# An antibody Fv against an acyl carrier protein

## The starting interface

The starting design is an antibody Fv that sits against helices and adjoining loops of its target, an acyl carrier protein from Actinomycetes.

Target sequence: MTTDQSVEQGSRAAIERELLSFLEQRLRTSVAPDRDLFAEGLITSLFAMELVVQLEQTFDVSIVGPDLKMDSFRSVNAMADLVHRLQRAAPTDGA

Starting design: VH: QVQLLESGGGLVQPGGSLRLSCAASGFTISYFAMSWVRQAPGKGLEWVSGISGGDGDTYYADSVKGRFTISRDNSKNTLYLQMNSLRAEDTAVYYCARALRMRRYAVDFGYWGQGTLVTVSS VL: QSVLTQPPSASGTPGQRVTISCSGSSSNIGANDVSWYQQLPGTAPKLLIYKNNKRPSGVPDRFSGSKSGTSASLAISGLQSEDEADYYCSASGSNGVSVVFGGGTKLTVL

Backbone model:
């Protein structure tokens, strides 16, 4: 969902919007950002592995160690929070 | 998933104009840097123009500066290339391309349309 | 001439390893990441390698990239007949926003 606030590339809102766009197209249904994707059977373990790759690729982040857990992918909110945190913690690309 | 569909190519005389469109689906066009890349028949790839993700800054190859204008319409999720003062050397297949990563500038083109042919001939 | 220099052709037989070079300058490859694209006949380019050595989802691990100084290399191991294509390297130009491509390498699988 696009808000009235100006959305900068890489903002929490932009991350959430692109996650929703990807998931709704792939699942062919609307997805509330707080919806539990595992409890409702919308995500399998195989699909979750694909999500890890897609998040890392699209948002240029690395999801490893304690972040590679089910709770990280439970909802769009959880994934957006994870990605946003990882982007803010990442070193800025040098030249 | 991500799809890019170019249209608007055709035959035009030197000095003429064309407007290319690239309809995007599966992502929000304003969040990703996008570019036009062309390929003359039997030749290699040439980057033509880009528009940044977010703020929509535009930039151009020297060969097209002053003649081509890249733009986007976020409400239609569509990228455009207005091509004026066309020359024979502008004859090419024109590809719409999206950055792989959500970054301001596209340096890795992860998604491409199938292209639209522009022929500039007398 | 292309800003990035590639050999115009390369060849190998199935199962072999082939490398394709890409030579640039301090203002492009020396300062910026390299990408590689595959273009099968009659199709749009496909991204094979980004950030010098990373593979996008769906690209087999027999494709690998490397960069040293102002040069980059694409390696294809276990060569297959479907790898017959044109291959292009690319990098950002000196201004960081323009993109420059190599002239392309036509790979023939014998």

Binder residues are marked VH or VL and numbered sequentially along each chain, not by an antibody scheme. All structures and binding effects here are computed, not measured.

In CDR-H1, VH T28 hydrogen-bonds to target E18, with VH Y31 and F32 packed alongside. From CDR-H3, VH M102 lies against target Q9, A14, E18 and F59. Target D60 forms salt bridges with VH R101, VH R103 and VL K51, while target Q57 meets VH L100 and VL S57. This design is the first lead, and each variant is built from and compared with the current lead.

## CDR-H1 and CDR-H3

What happens when VH Y31→I in CDR-H1 is combined with VH R101→T and M102→Y in CDR-H3?

Result: Predicted affinity decreases, and the current lead stays. The substitutions remove a ring lying on target A14, R17 and E18, a charge paired with target D60, and a flexible methionine. Any of these losses could matter, but the variant cannot be placed reliably, so its new contacts are unknown.

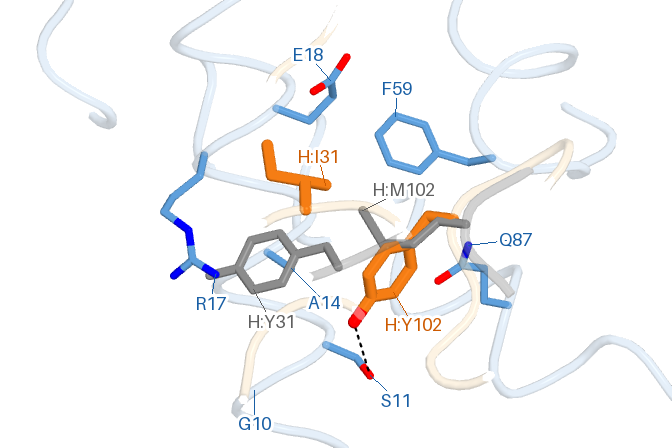
VH M102→Y and Y31→I near target A14, R17, E18 and F59, with old side chains gray, new ones orange and target residues blue. The close-ups each come from a single predicted structure, whose polar contacts are dashed; some don't hold up in repeat predictions, and the text doesn't count them.

How does VH M102→G fare alone?

Result: It comes out behind in the prediction and is dropped. Methionine supplies side-chain packing and a backbone hydrogen bond to target T58. The new pose is uncertain, but glycine has no side chain to cover target A14 and F59, and it may also loosen the loop.

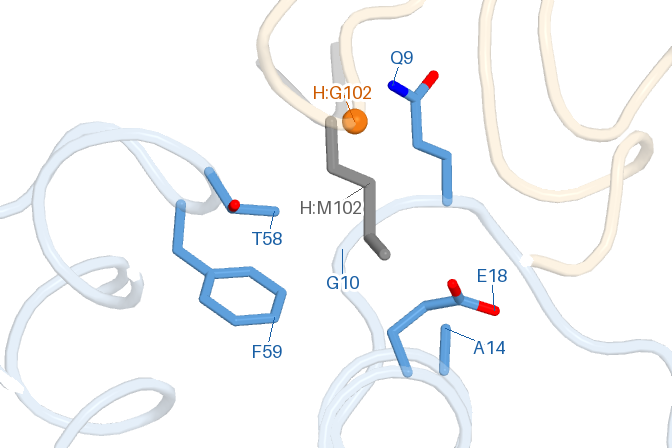
VH M102→G laid onto the earlier design's pose, near target Q9, A14, E18, T58 and F59.

What follows from VH G26→D in CDR-H1 with VH L100→Y and Y111→H in CDR-H3?

Result: The variant is inferior by the score, so the starting design remains. There, the VH G26 backbone bonds to target S21, VH L100 rests on target Q57, and VH Y111 grazes target Q54 and Q57. With no dependable structure for the variant, no single substitution can be blamed.

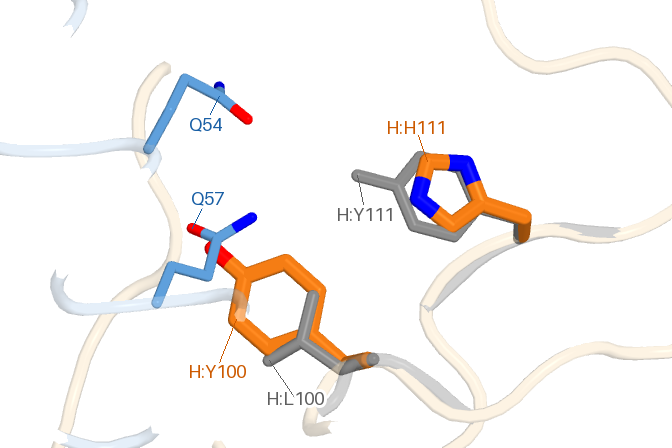
VH L100→Y and Y111→H laid onto the earlier design's pose, beside target Q54 and Q57.

What does VH Y31→N do in CDR-H1?

Result: Predicted affinity increases, and this becomes the current lead. Tyrosine spreads across target A14, R17 and E18, whereas asparagine contacts E18 and hydrogen-bonds to it. The pose shifts, and VH T28 gains packing against target R17. A small amide that donates a hydrogen bond to the carboxylate appears to suit this spot better than a broad ring.

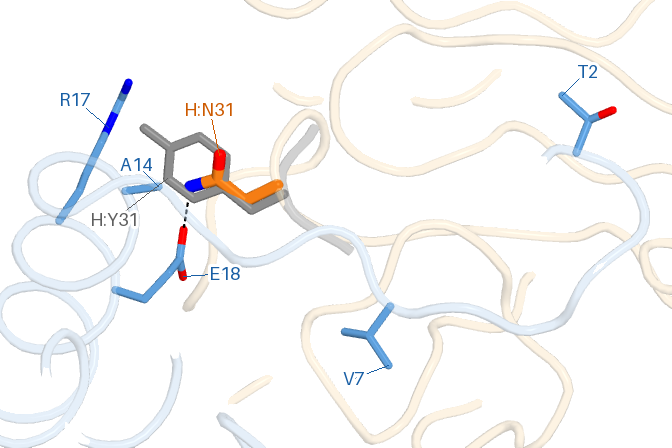
VH Y31→N with target A14, R17 and E18.

How do VH R101→Y and R104→N, both in CDR-H3, compare with the current lead?

Result: They come out far behind in the prediction and are not kept. VH R101 has a salt bridge to target D60, while VH R104 only brushes target T2 and E8. The lost bridge is the likelier cause, although the substitutions are not separated and the new pose is unreliable.

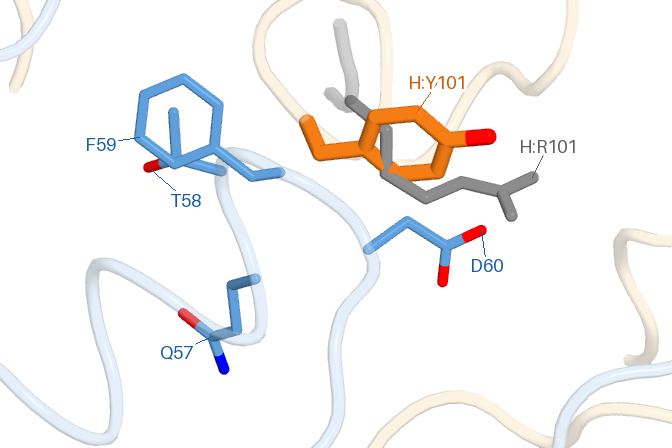
VH R101→Y with target Q57, T58, F59 and D60.

And if VH R101→Y is paired with its neighbor, VH L100→V?

Result: Predicted affinity decreases sharply, leaving the current lead in place. Valine shortens the side chain that meets target Q57, and tyrosine cannot supply a positive charge for target D60. The model again gives no trustworthy placement, but the substitution shared with the previous variant points toward VH R101.

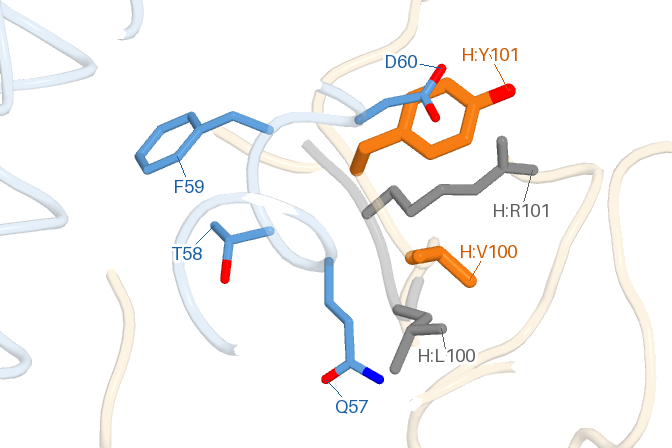
VH R101→Y and L100→V beside target Q57 through D60.

## CDR-L2 and the heavy-chain loops

What is the effect of VH G26→Y in CDR-H1 with VL S57→Q in CDR-L2?

Result: The pair is computed to be favorable, and both are carried forward. VH G26, by now only skimming target S21 and Q25, becomes a ring that lies against Q25. The new VL glutamine keeps the backbone hydrogen bond to target Q57 and also reaches target V53. Both longer side chains add packing on target helices, so either or both may help.

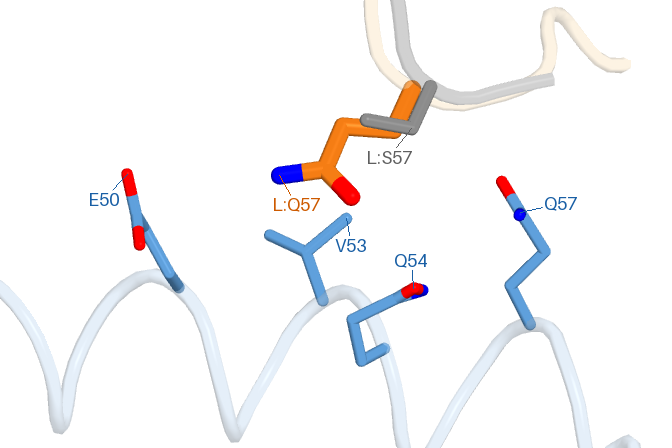
VL S57→Q with target E50, V53, Q54 and Q57.

How does the design respond to VH L100→Y in CDR-H3 with VL R55→G in CDR-L2?

Result: It comes out ahead in the prediction and becomes the current lead. Tyrosine retains leucine's packing against target Q57 and adds a hydrogen bond. VL R55 has no lasting target contact, but the glycine backbone bonds to that same glutamine, which VL Y50 now contacts too. VH M102 and R103 gain packing against target I15 and D60, respectively.

Surrounding target Q57 more fully plausibly explains the gain. VH L100→Y also appears in an earlier, inferior variant, which shows why a group's outcome cannot be assigned to each member.

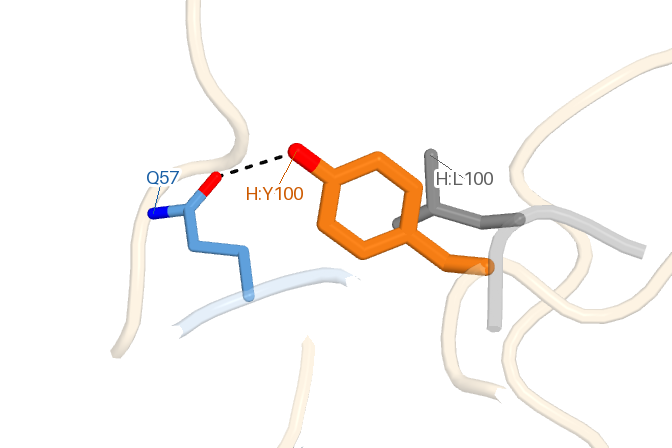
VH L100→Y beside target Q57.

## In and around the contact surface

What comes of VH V107→T in CDR-H3 with VL D33→G in CDR-L1?

Result: Predicted affinity is about unchanged, and the pair is not adopted. Neither position holds a contact with the target before or after. The pose shifts and VH M102 loses packing against target I15 and E18, without an evident net cost.

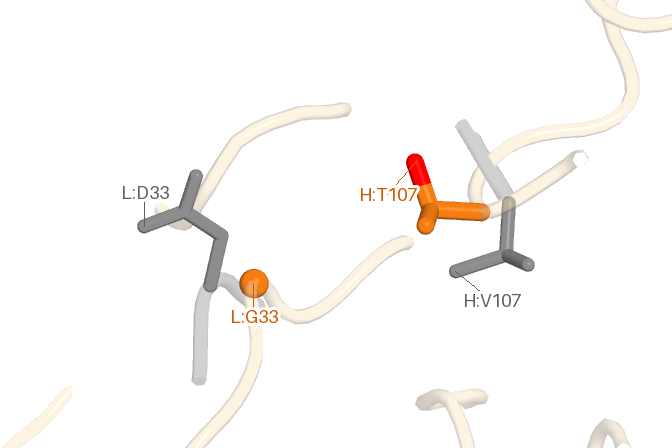
VH V107→T and VL D33→G, with no target residue near enough to draw.

Where do VH D55→S in CDR-H2 and VH Y105→N in CDR-H3 leave the design?

Result: It is roughly level by the score, so the current lead stands. Neither original residue engages the target steadily. The serine just grazes target V7 and the asparagine stays unengaged, consistent with little change, although VH R103 gains packing against target D93.

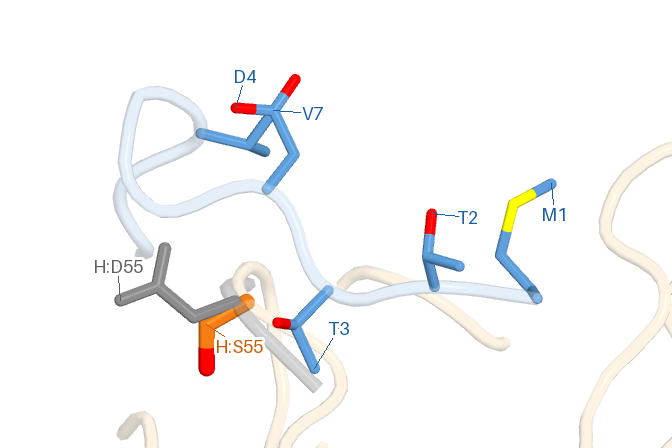
VH D55→S near target M1 through D4 and V7.

What about VH I29→V in CDR-H1, VH D57→S in CDR-H2 and VL G93→D in CDR-L3?

Result: The combination is computed to be unfavorable and is discarded. None of these positions has a stable target contact in either form. However, packing is lost between VH M102 and target I15, and between VH R103 and target D60, suggesting an indirect effect on how CDR-H3 sits.

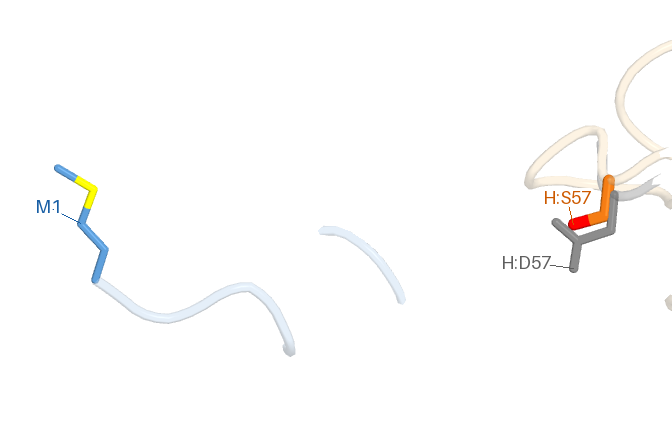
VH D57→S near target M1.

How does VH S30→M in CDR-H1 fare with VH R101→K in CDR-H3?

Result: The variant is far inferior by the score and is set aside. VH S30 has no consistent contact to lose, whereas VH R101 lies against target D60 and pairs with its charge. Lysine is also positive, so arginine's flat, multiply hydrogen-bonding guanidinium may be what matters. The pose is uncertain, though, and the methionine could contribute.

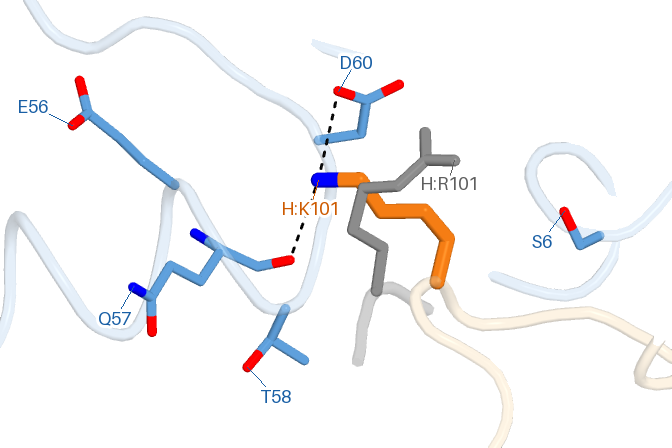
VH R101→K with target E56, Q57, T58 and D60.

What do the adjacent CDR-H2 substitutions VH G54→N and D55→S produce?

Result: Predicted affinity decreases, and neither is kept. Old and new residues alike lack steady contacts. VH N31 gains packing against target A14, while VH M102 loses it against target I15. Since VH D55→S also occurs in a neutral variant, replacing the flexible glycine may be responsible, but the contacts do not settle this.

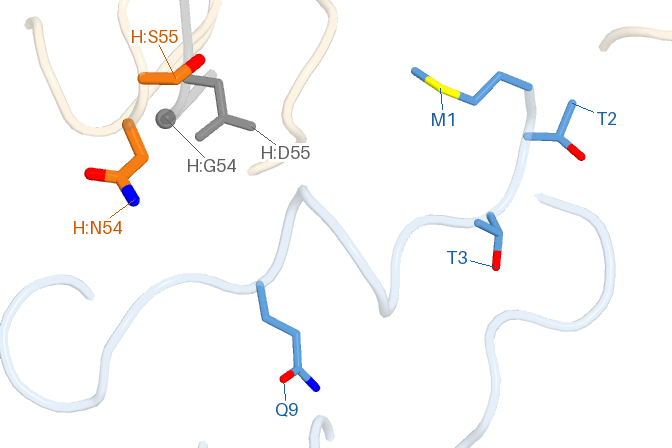
VH G54→N and D55→S near target M1, T2, T3 and Q9.

What happens with VH F32→Y in CDR-H1 and VL Y50→W in the framework?

Result: The variant comes out far behind in the prediction, and the current lead holds. The new VH tyrosine keeps the packing against target E18 and T58 and adds a hydrogen bond to E18. The VL tryptophan, like its predecessor, rests on target Q57. These contacts do not explain the large drop; an extra hydrogen bond is no guarantee of improvement.

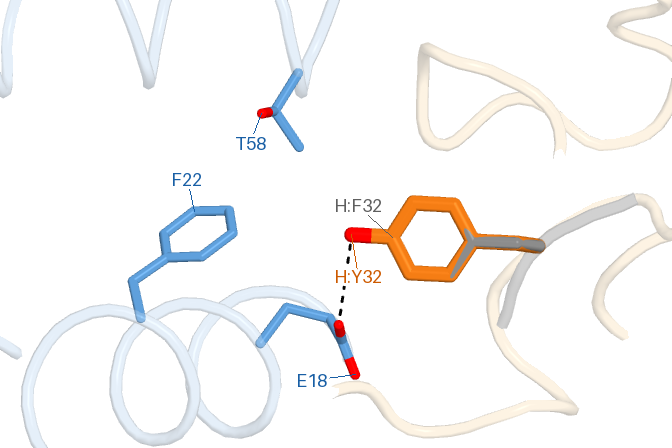
VH F32→Y with target E18, F22 and T58.

What is the effect of VH G53→L in CDR-H2 with VH Y105→N and V107→T in CDR-H3?

Result: Predicted affinity increases, and all three enter the current lead. None of the old residues contacts the target steadily, and of the new ones only the leucine reaches it, lightly, at G10. Elsewhere, VH N31 gains packing against target A14 and VH M102 against target G10, while VH R103 bonds to the backbone of target E8. Packing is lost between VH T28 and target R17, and between VH R103 and target D60, though that salt bridge persists.

The benefit seems indirect. Both CDR-H3 substitutions occur in neutral variants, hinting at a role for the leucine, but no variant isolates it.

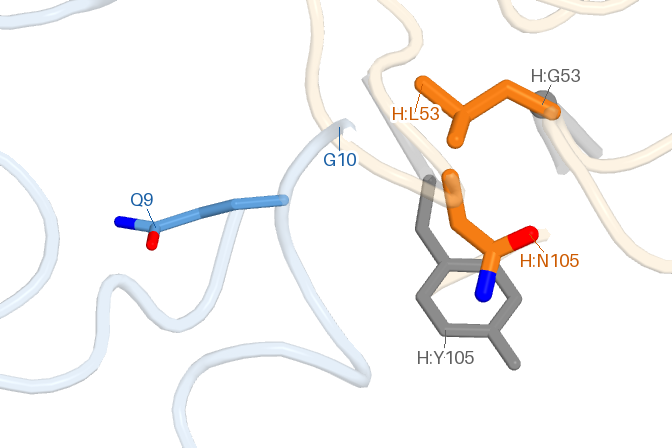
VH G53→L and Y105→N near target Q9 and G10.

## The whole interface

This last variant is the best overall, far ahead of the start in the prediction and with a confidently modelled interface. It carries VH G26→Y, Y31→N, G53→L, L100→Y, Y105→N and V107→T, with VL R55→G and S57→Q.

Final design: VH: QVQLLESGGGLVQPGGSLRLSCAASYFTISNFAMSWVRQAPGKGLEWVSGISLGDGDTYYADSVKGRFTISRDNSKNTLYLQMNSLRAEDTAVYYCARAYRMRRNATDFGYWGQGTLVTVSS VL: QSVLTQPPSASGTPGQRVTISCSGSSSNIGANDVSWYQQLPGTAPKLLIYKNNKGPQGVPDRFSGSKSGTSASLAISGLQSEDEADYYCSASGSNGVSVVFGGGTKLTVL

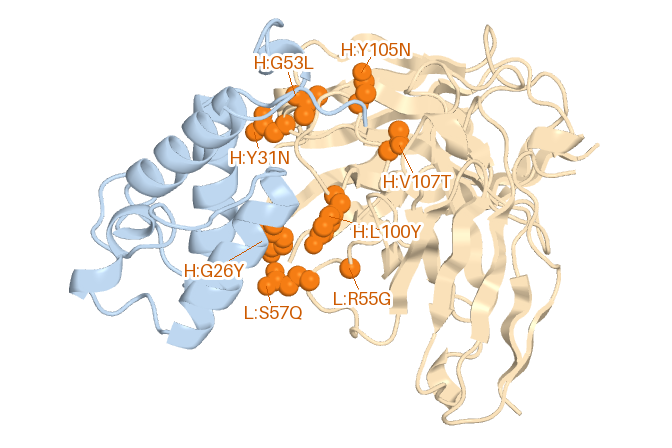
The final complex, with the target pale blue, the binder pale orange and side chains that differ from the start as orange spheres.

The predictions favor positive charge around target D60, supplied by VH R101, VH R103 and VL K51, and a long, flexible hydrophobic side chain at VH 102 across target A14, I15 and F59. At target E18 they favor small hydrogen-bond donors, VH T28 and N31, beside VH F32. Target Q57 is best served by aromatic packing from VH Y100 and VL Y50, with backbone hydrogen bonds from VL G55 and Q57. Longer side chains at VH 26 and VL 57 extend the packing to target Q25 and V53.

The predictions argue against stripping the side chain from VH M102, enlarging VH F32 and VL Y50 together, or replacing VH R101, even with lysine, although that last evidence comes only from combined substitutions. Away from the contacts, they favor loop changes that leave CDR-H3 well seated on the target.